A proline flanked by a phenylalanine and a glycine sits in a loop at the heart of this site, on a blue (type 1) copper domain-containing protein from the Bacteroidota/Chlorobiota group. The binder was a 70-residue minibinder. All structures were modelled, so every effect on binding is a prediction rather than a measurement.

Target sequence: MNKKNRISIVLLMGCLAITSCGKKDAATTEEPTEINETTSDEGHPAAASNVLVITGDDQMQFNTKELRAEAGKPITLTLKHIGKIPKQAMGHNIVILQEGTNEADFAVKAAAAQETDYIPASEKSSIIAHTKLLGGGEQDTIEFTIDKKGTYNFLCSFPGHFAMMKGVLIVE

Starting binder: MKKELEKYLKKYFKNFSEEPYEDLAEELLKAKENGNKKAVINIAASFFRPYNKKKKKKFLKEFLKYIFKN

Here is the predicted structure of the unmutated complex.
């Protein structure tokens, strides 16, 4: 969230500058403020966007532990495996869980579900959405909608990866 | 048993930027308590970092003896 309050407001100083017509307007300014806006941020304007990207790597890490989306609008979530290790040794997916799901119990059942790429059939009612299991260099995109505002846990269900690969999707 | 398992895991799985050993130990013990031997094997195998298949096989044998000793 960029609380840049100043830049936009800077021009609020009323230079109704008149501009009129055209020509010109360019300039001016006034100044001010277009400048070097070196903003660092993490706050973002991801505001209107329900287009999310998350990565998983060869160090068994997601690049973030928090995703944000608006309730009631379609979410497009892309997982990218940015490593090089094959699926069988360093597979990654992302599984979005229903509220109230016990993550550790889910992860244990998932770890035994090799034949379904670690998506346990017995727990499908606990899954809002999930990607395919990816090896290095692969990606997958899923689309889903969550209508109820809240906090939804996500994890990688590849055996043991939950210990390091988990986070929350905040739906607001 | 959980703290002993955490120490065992730390001995074999070093150099993580986070310290996953408590969560990993809890997951392994939950899998053991549920009788889910396949989950125990798969979880342990995923954390074994050396690339040598013989060393991995030897580690898994020893780990299974250790965790199912009780």
């Amino acid at each position: 969230m960029n609380k840049k309050n100043r830049i936009s407001i800077v021009l609020l100083m009323g230079c109704l500058a008149i501009t009129s017509c055209g020509k010109k307007d360019a300039a001016t300014t006034e100044e001010p403020t277009e400048i070097n806006e070196t903003t660092s941020d993490e706050g973002h304007p991801a505001a209107a966007s329900n287009v999310l990207v998350i990565t998983g790597d060869d160090q068994m890490q997601f690049n973030t532990k928090e995703l944000r989306a608006e309730a009631g609008k379609p979410i497009t979530l892309t997982l990218k495996h940015i490593g090089k290790i094959p699926k069988q040794a360093m597979g990654h997916n992302i599984v979005i869980l229903q509220e109230g799901t016990n993550e550790a119990d889910f992860a244990v059942k998932a770890a035994a579900a090799q034949e379904t790429d670690y998506i346990p059939a017995s727990e499908k009612s606990s899954i809002i959405a999930h990607t395919k299991l990816l090896g290095g260099g692969e990606q997958d995109t899923i689309e889903f909608t969550i209508d109820k505002k809240g906090t939804y846990n996500f994890l990688c269900s590849f055996p043991g990866h939950f210990a390091m690969m988990k986070g929350v999707l905040i739906v607001e | 048993m959980k703290k002993e398992l955490e120490k065992y895991l730390k001995k074999y799985f070093k150099n993580f930027s986070e310290e996953p050993y408590e969560d990993l130990a809890e997951e392994l013990l939950k899998a053991k308590e549920n009788g889910n031997k396949k989950a125990v094997i798969n979880i342990a195998a995923s954390f074994f970092r050396p690339y040598n298949k013989k060393k991995k096989k030897k580690f898994l044998k020893e780990f299974l003896k250790y965790i199912f000793k009780n």

Binder helix 3 lay across that loop, at target Phe158, Pro159 and Gly160, and reached target Ala111 and Glu115. Helix 2 spanned the surface from target Met164 and Lys166 to Asp105 and Val108, and the loop before it met target Gln61 and Met164. Each round made substitutions in the parent, the best binder up to that point.

Round 1 made Glu18Gln + Phe47Leu. Loop residue Glu18 had grazed target Gln61, Lys65 and Met164, while Phe47 in helix 3 rested on target Met60 and Gly160. The variant showed essentially unchanged predicted binding, and the parent stayed. Leu47 made no lasting contact, but Gln18 settled against target Met164, and binder Phe16, Leu24 and Ser46 gained packing. These gains may have offset the missing ring.

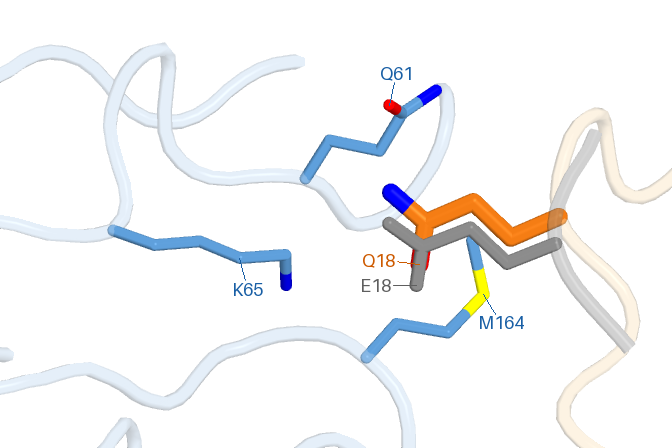
Glu18Gln near target Gln61, Lys65 and Met164, with the old side chain gray, the new one orange and target residues blue. Dashes in these pictures mark polar contacts in a single prediction; the text counts only contacts that most of the models share.

Round 2 tried Pro20Ile + Ala31Val in helix 2, where the old residues touched target Met164 and Val108, respectively. Predicted binding after the change was greatly reduced, and the pair was dropped. The variant could not be placed reliably on the target. Both new side chains are larger and beta-branched, so crowding at either spot is plausible.

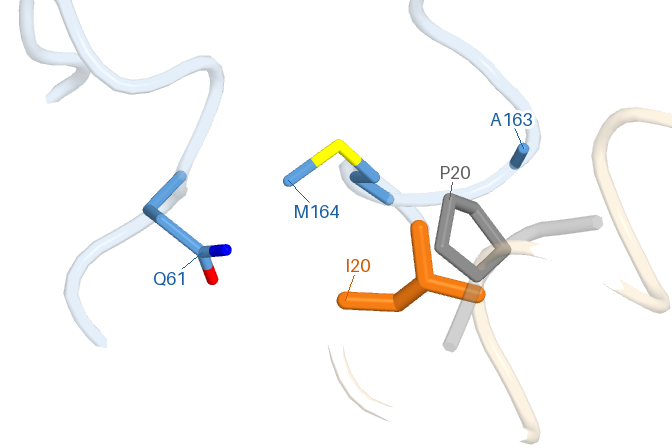
Pro20Ile beside target Gln61, Ala163 and Met164.

Round 3 introduced Lys14Pro + Asn70Gln at loop positions without persistent target contacts. Versus the parent, the variant was predicted to bind about equally well, and it was not kept. Neither new residue engaged the target, which fits the neutral result, although binder Ser46 gained packing against target Pro159.

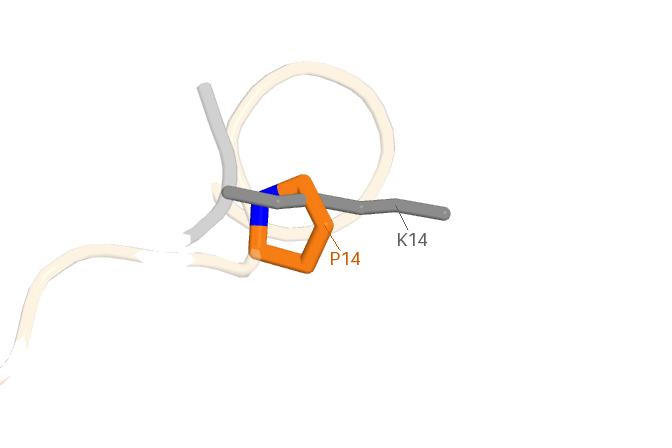
Lys14Pro, with no target residue near enough to draw.

Round 4 made Lys38Pro + Arg49Ser in helix 3. Lys38 had lain against target Ala112 and formed a salt bridge with target Glu115, while Arg49 had no regular partner. Set against the parent, the variant's computed binding was far inferior, and it was discarded. No dependable pose emerged. Proline removes the charge and a backbone hydrogen-bond donor, either of which could matter, though its effect was not isolated.

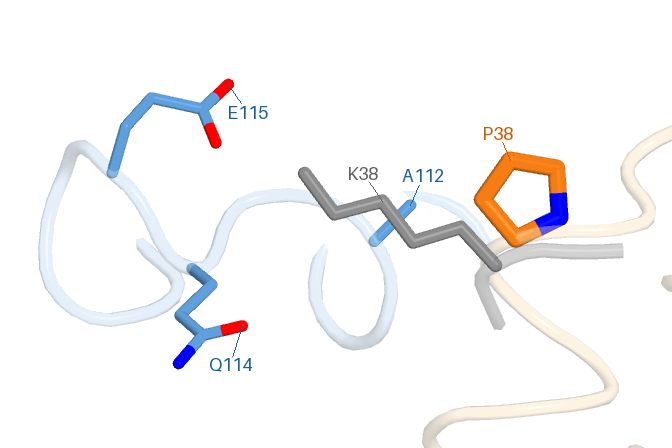
Lys38Pro laid onto the parent's pose, near target Ala112, Gln114 and Glu115.

Round 5 combined Pro20Asp + Ala39Gly. Pro20 had contacted target Met164, and Ala39 in helix 3 had contacted target Ala111. The pair left the predicted hold much looser and was set aside. The binder's placement was uncertain. Aspartate is probably a poor neighbour for a nonpolar methionine, while glycine gives up a methyl contact and tends to destabilize helices.

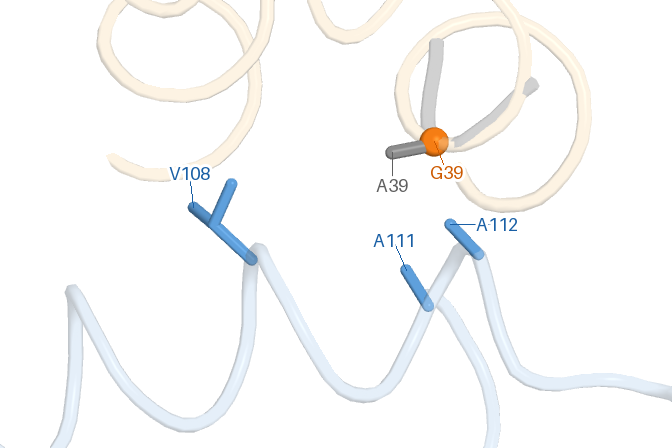
Ala39Gly facing target Val108, Ala111 and Ala112.

Round 6 tested Pro20Lys + Phe47Tyr, replacing the proline on target Met164 and the ring on target Met60 and Gly160. The variant showed sharply reduced predicted binding and was rejected. No trustworthy arrangement was found. The added hydroxyl may have been hard to bury, but nonpolar, acidic and basic replacements for Pro20 had now all accompanied large losses, suggesting that its compact, rigid ring suited this position.

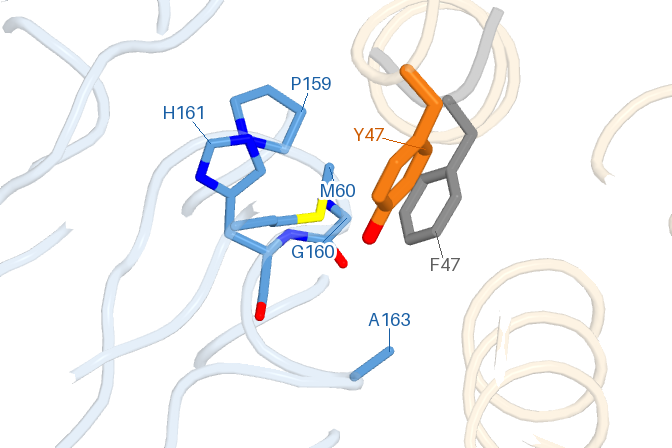
Phe47Tyr laid onto the parent's pose, near target Met60, Pro159, Gly160 and His161.

Round 7 made Asp23Asn + Lys38Met. Asp23 in helix 2 had touched target Ala163 and paired with target Lys166, while Lys38 paired with target Glu115. Modelled binding afterwards was much reduced, and the parent stood. The pose was unresolved. Both substitutions roughly preserve size while removing charge, which points to the salt bridges without showing which mattered more.

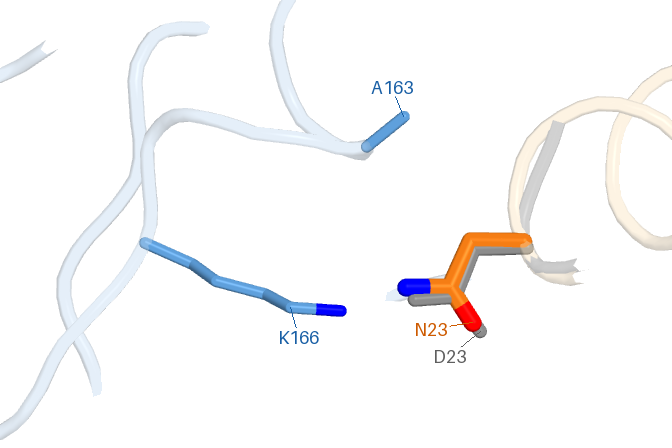
Asp23Asn laid onto the parent's pose, beside target Ala163 and Lys166.

Round 8 tried Glu27Val + Pro50Ala. Glu27 in helix 2 had only skimmed target Ala107, Val108, Gly160, Phe162 and Ala163, and Pro50 in helix 3 had no stable contact. Versus the parent, the variant was predicted to bind better, and it became the new parent. Val27 packed against target Phe162, and Ala50 brushed target Met60 and Met90. Binder Leu24, Lys38 and Ser46 gained contacts, while Lys30 lost some packing and Ala39 left target Ala111. Valine probably suited this nonpolar patch better than a carboxylate, and alanine may have steadied helix 3. Either could account for the gain.

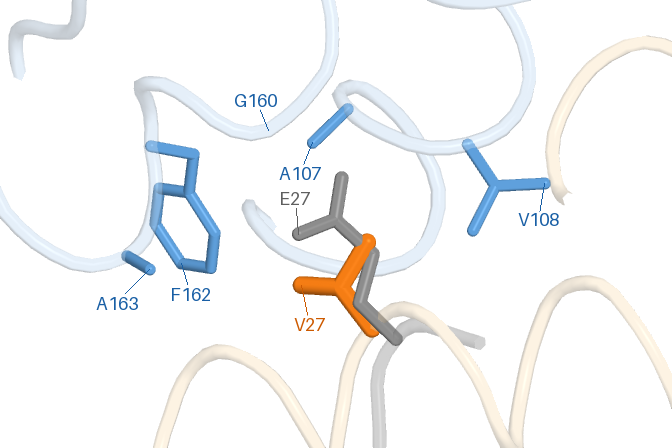
Glu27Val among target Ala107, Val108, Gly160, Phe162 and Ala163.

Round 9 introduced Ala39Gly + Ile43Trp in helix 3. Ala39 now rested on target Val108, and Ile43 on target Ala111, Pro159 and Gly160. Compared with the parent, predicted binding proved far inferior, and neither substitution was kept. The model gave no reliable complex. Tryptophan was probably too large for so close an approach, though Ala39Gly had also featured in an earlier loss.

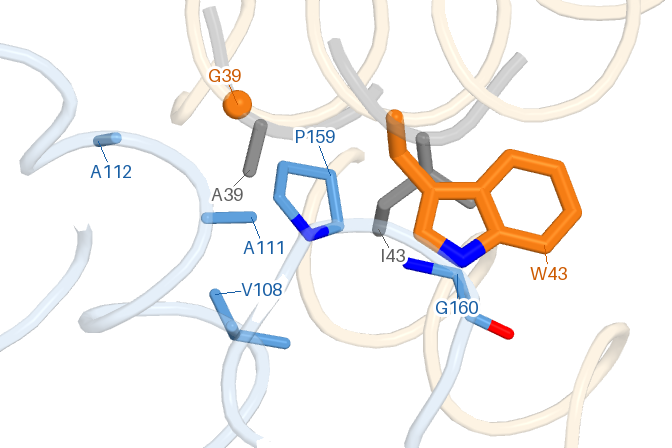
Ala39Gly + Ile43Trp against target Val108, Ala111, Pro159 and Gly160.

Round 10 made Phe16Lys + Lys30Asn. Loop residue Phe16 had leaned on target Met164, while Lys30 in helix 2 touched target Ala104 and formed a salt bridge with target Asp105. The changes left the computed hold far looser and were abandoned. Contacts could not be assigned with confidence, but losing an aromatic partner for methionine along with an ion pair offers a likely explanation.

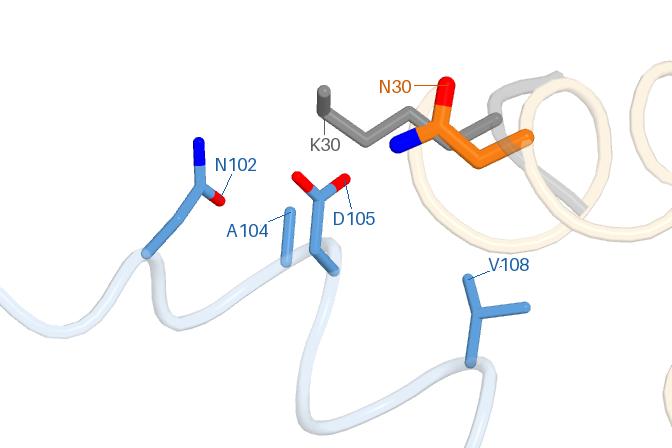
Lys30Asn near target Asn102, Ala104, Asp105 and Val108.

Round 11 tested Ser17Lys + Lys30Thr. Ser17 in the loop had lightly touched target Gln61, and Lys30 still met target Ala104 and Asp105. The variant showed greatly reduced predicted binding and was dropped. Lys17 found no steady partner, Thr30 packed against target Val108, and binder Leu24 lost target Ala163. Both replacements for Lys30 removed its charge, so the salt bridge is a reasonable suspect.

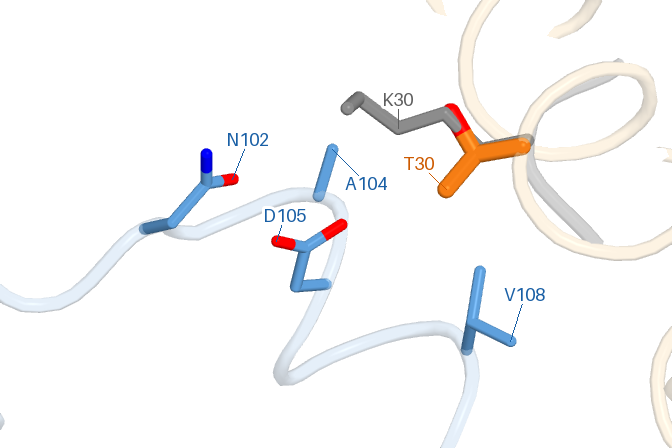
Lys30Thr near target Asn102, Ala104, Asp105 and Val108.

Round 12 combined Leu24Phe + Asn42Tyr. Leu24 in helix 2 had contacted target Ala163, while Asn42 in helix 3 hydrogen-bonded to the backbone of target Ala111 and lay against target Pro159. Predicted binding after these substitutions fell steeply, and the parent remained. No convincing pose was obtained. The rings may have crowded the interface, and tyrosine would be unlikely to reproduce the short amide's hydrogen bond.

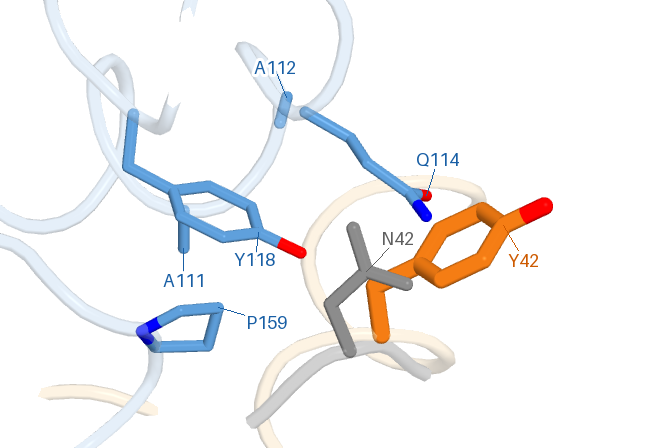
Asn42Tyr laid onto the parent's pose, near target Ala111, Tyr118 and Pro159.

Round 13 made Ala39Arg + Asn42Val, replacing the alanine on target Val108 and the asparagine between target Ala111 and Pro159. Versus the parent, the variant was predicted to bind worse and was not retained. It adopted a different pose, with Arg39 hydrogen-bonding to target Gln61 and the backbone of target Gln59, and Val42 resting on target Met60 and Met164. Arginine's bulk and the missing amide may have disfavoured the original arrangement.

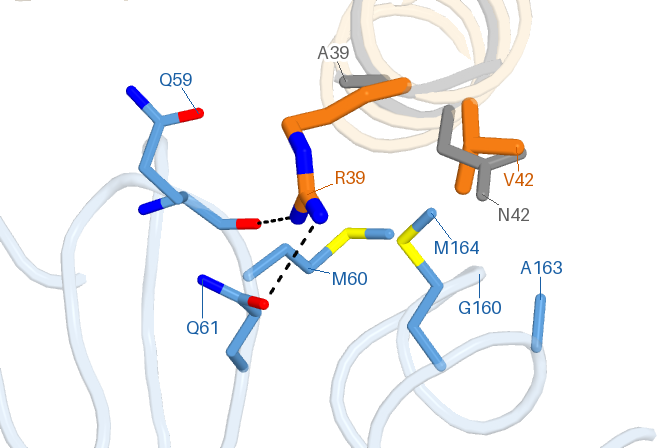
Ala39Arg + Asn42Val near target Gln59, Met60, Gln61 and Met164, with the parent laid onto the variant's pose.

Round 14 tried Val27Trp + Ser46Phe. Val27 had touched target Phe162, while Ser46 in helix 3 sat against target Pro159 and hydrogen-bonded to its backbone. Set against the parent, the variant's modelled binding was far inferior, and it was discarded. Its position on the target remained unclear. There was probably too little room for one or both rings, and phenylalanine lacks serine's hydrogen-bonding hydroxyl.

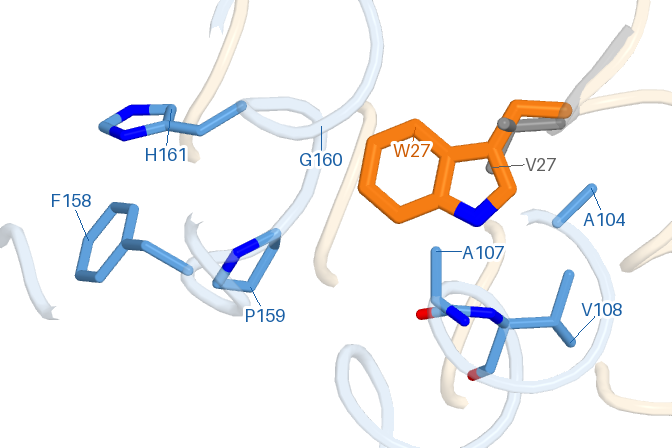
Val27Trp laid onto the parent's pose, near target Ala104, Ala107, Val108 and Pro159.

Round 15 introduced Lys38Glu + Arg49Leu. In this parent, Lys38 touched target Ala112 and hydrogen-bonded to its backbone, and Arg49 lay against target Ala89. The pair left the predicted hold much looser and was rejected. The binder sat differently, with Glu38 lacking a stable contact and Leu49 on target Pro159. Loss of the lysine's contacts would fit all the variants at position 38, and here repulsion from target Glu115 may have added to the cost.

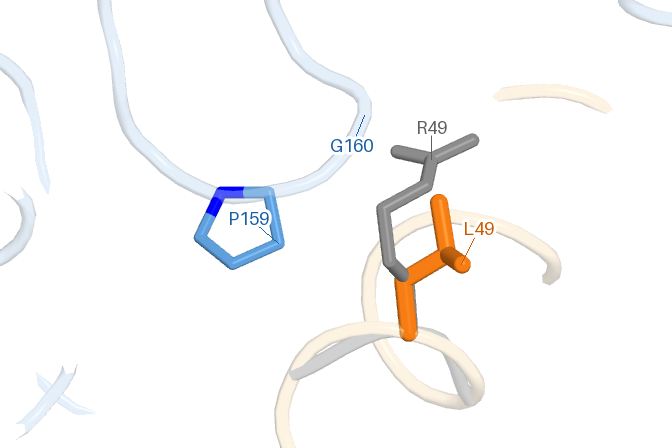
Arg49Leu near target Pro159 and Gly160, with the parent laid onto the variant's pose.

Round 16 made Phe13Leu + Ile43Val. Loop residue Phe13 had no sustained target contact, while Ile43 covered target Ala111, Pro159 and Gly160. The variant showed improved predicted binding and became the parent. Leu13 stayed out of the interface, and Val43 kept target Pro159 and Gly160. Binder Ala39 regained target Ala111 and binder Lys38 paired with target Glu115 again, although binder Leu24 and Asn36 lost packing. The smaller valine may have let helix 3 seat better, but a contribution from Leu13 cannot be excluded.

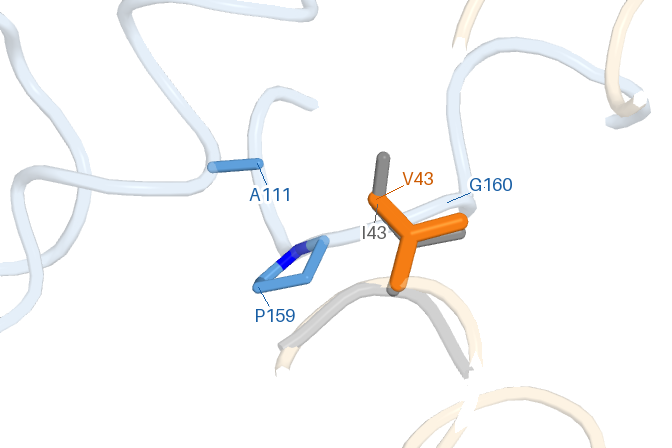
Ile43Val beside target Ala111, Pro159 and Gly160.

Round 17 tested Tyr51Ala + Asn52Tyr, at the end of helix 3 and in the following loop, where neither old residue consistently met the target. Predicted binding after the change was improved, and both substitutions were kept. The new residues made no lasting target contact either, so the contacts do not explain the gain.

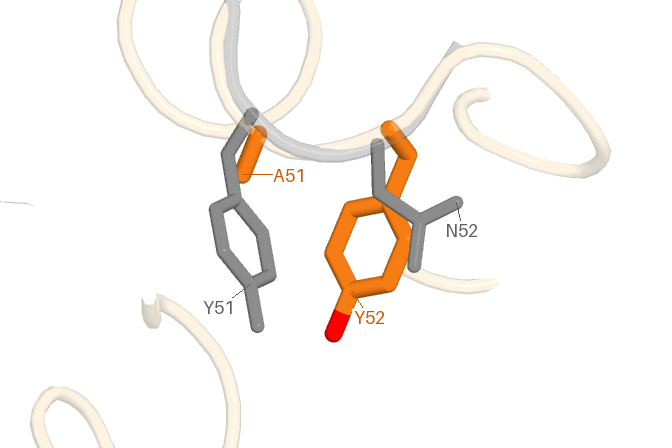
Tyr51Ala + Asn52Tyr, with no target residue near enough to draw.

That variant was the best overall and was predicted to bind far better than the start, with a confidently modelled interface. It carried Phe13Leu + Glu27Val + Ile43Val + Pro50Ala + Tyr51Ala + Asn52Tyr.

Final binder: MKKELEKYLKKYLKNFSEEPYEDLAEVLLKAKENGNKKAVINVAASFFRAAYKKKKKKFLKEFLKYIFKN

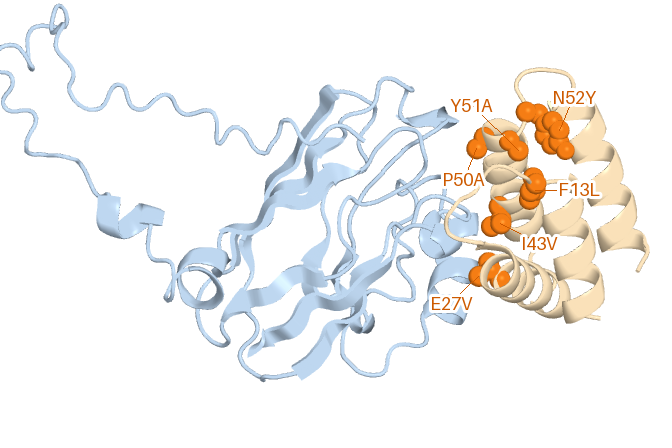
The final complex, with the target pale blue, the binder pale orange and side chains that differ from the start as orange spheres.

Because substitutions always came in pairs, preferences at single positions remain inferences. At the centre, the predictions favoured compact nonpolar side chains: Val27 on target Ala104 and Phe162, Val43 on target Pro159 and Gly160, Ala31 on target Val108, and Ala39 on target Ala111. Beside them, they favoured short polar residues, with Asn42 and Ser46 hydrogen-bonding to the target backbone at Ala111 and Pro159. Binder Phe16, Pro20 and Phe47 covered the patch around target Met60 and Met164, though leucine at 47 was tolerated alongside Glu18Gln.

At the rim, the predictions favoured complementary charges: Asp23 for target Lys166, Lys30 for target Asp105, and Lys38 for target Glu115. In the final model, binder Glu18 also paired with target Lys65, and binder Arg49 hydrogen-bonded to the backbone of target Ala89. The changes to avoid, by these predictions, were removing or reversing the charges at binder positions 23, 30 and 38, replacing Pro20, putting glycine or arginine at 39, and introducing large aromatic rings at 27, 42, 43 or 46.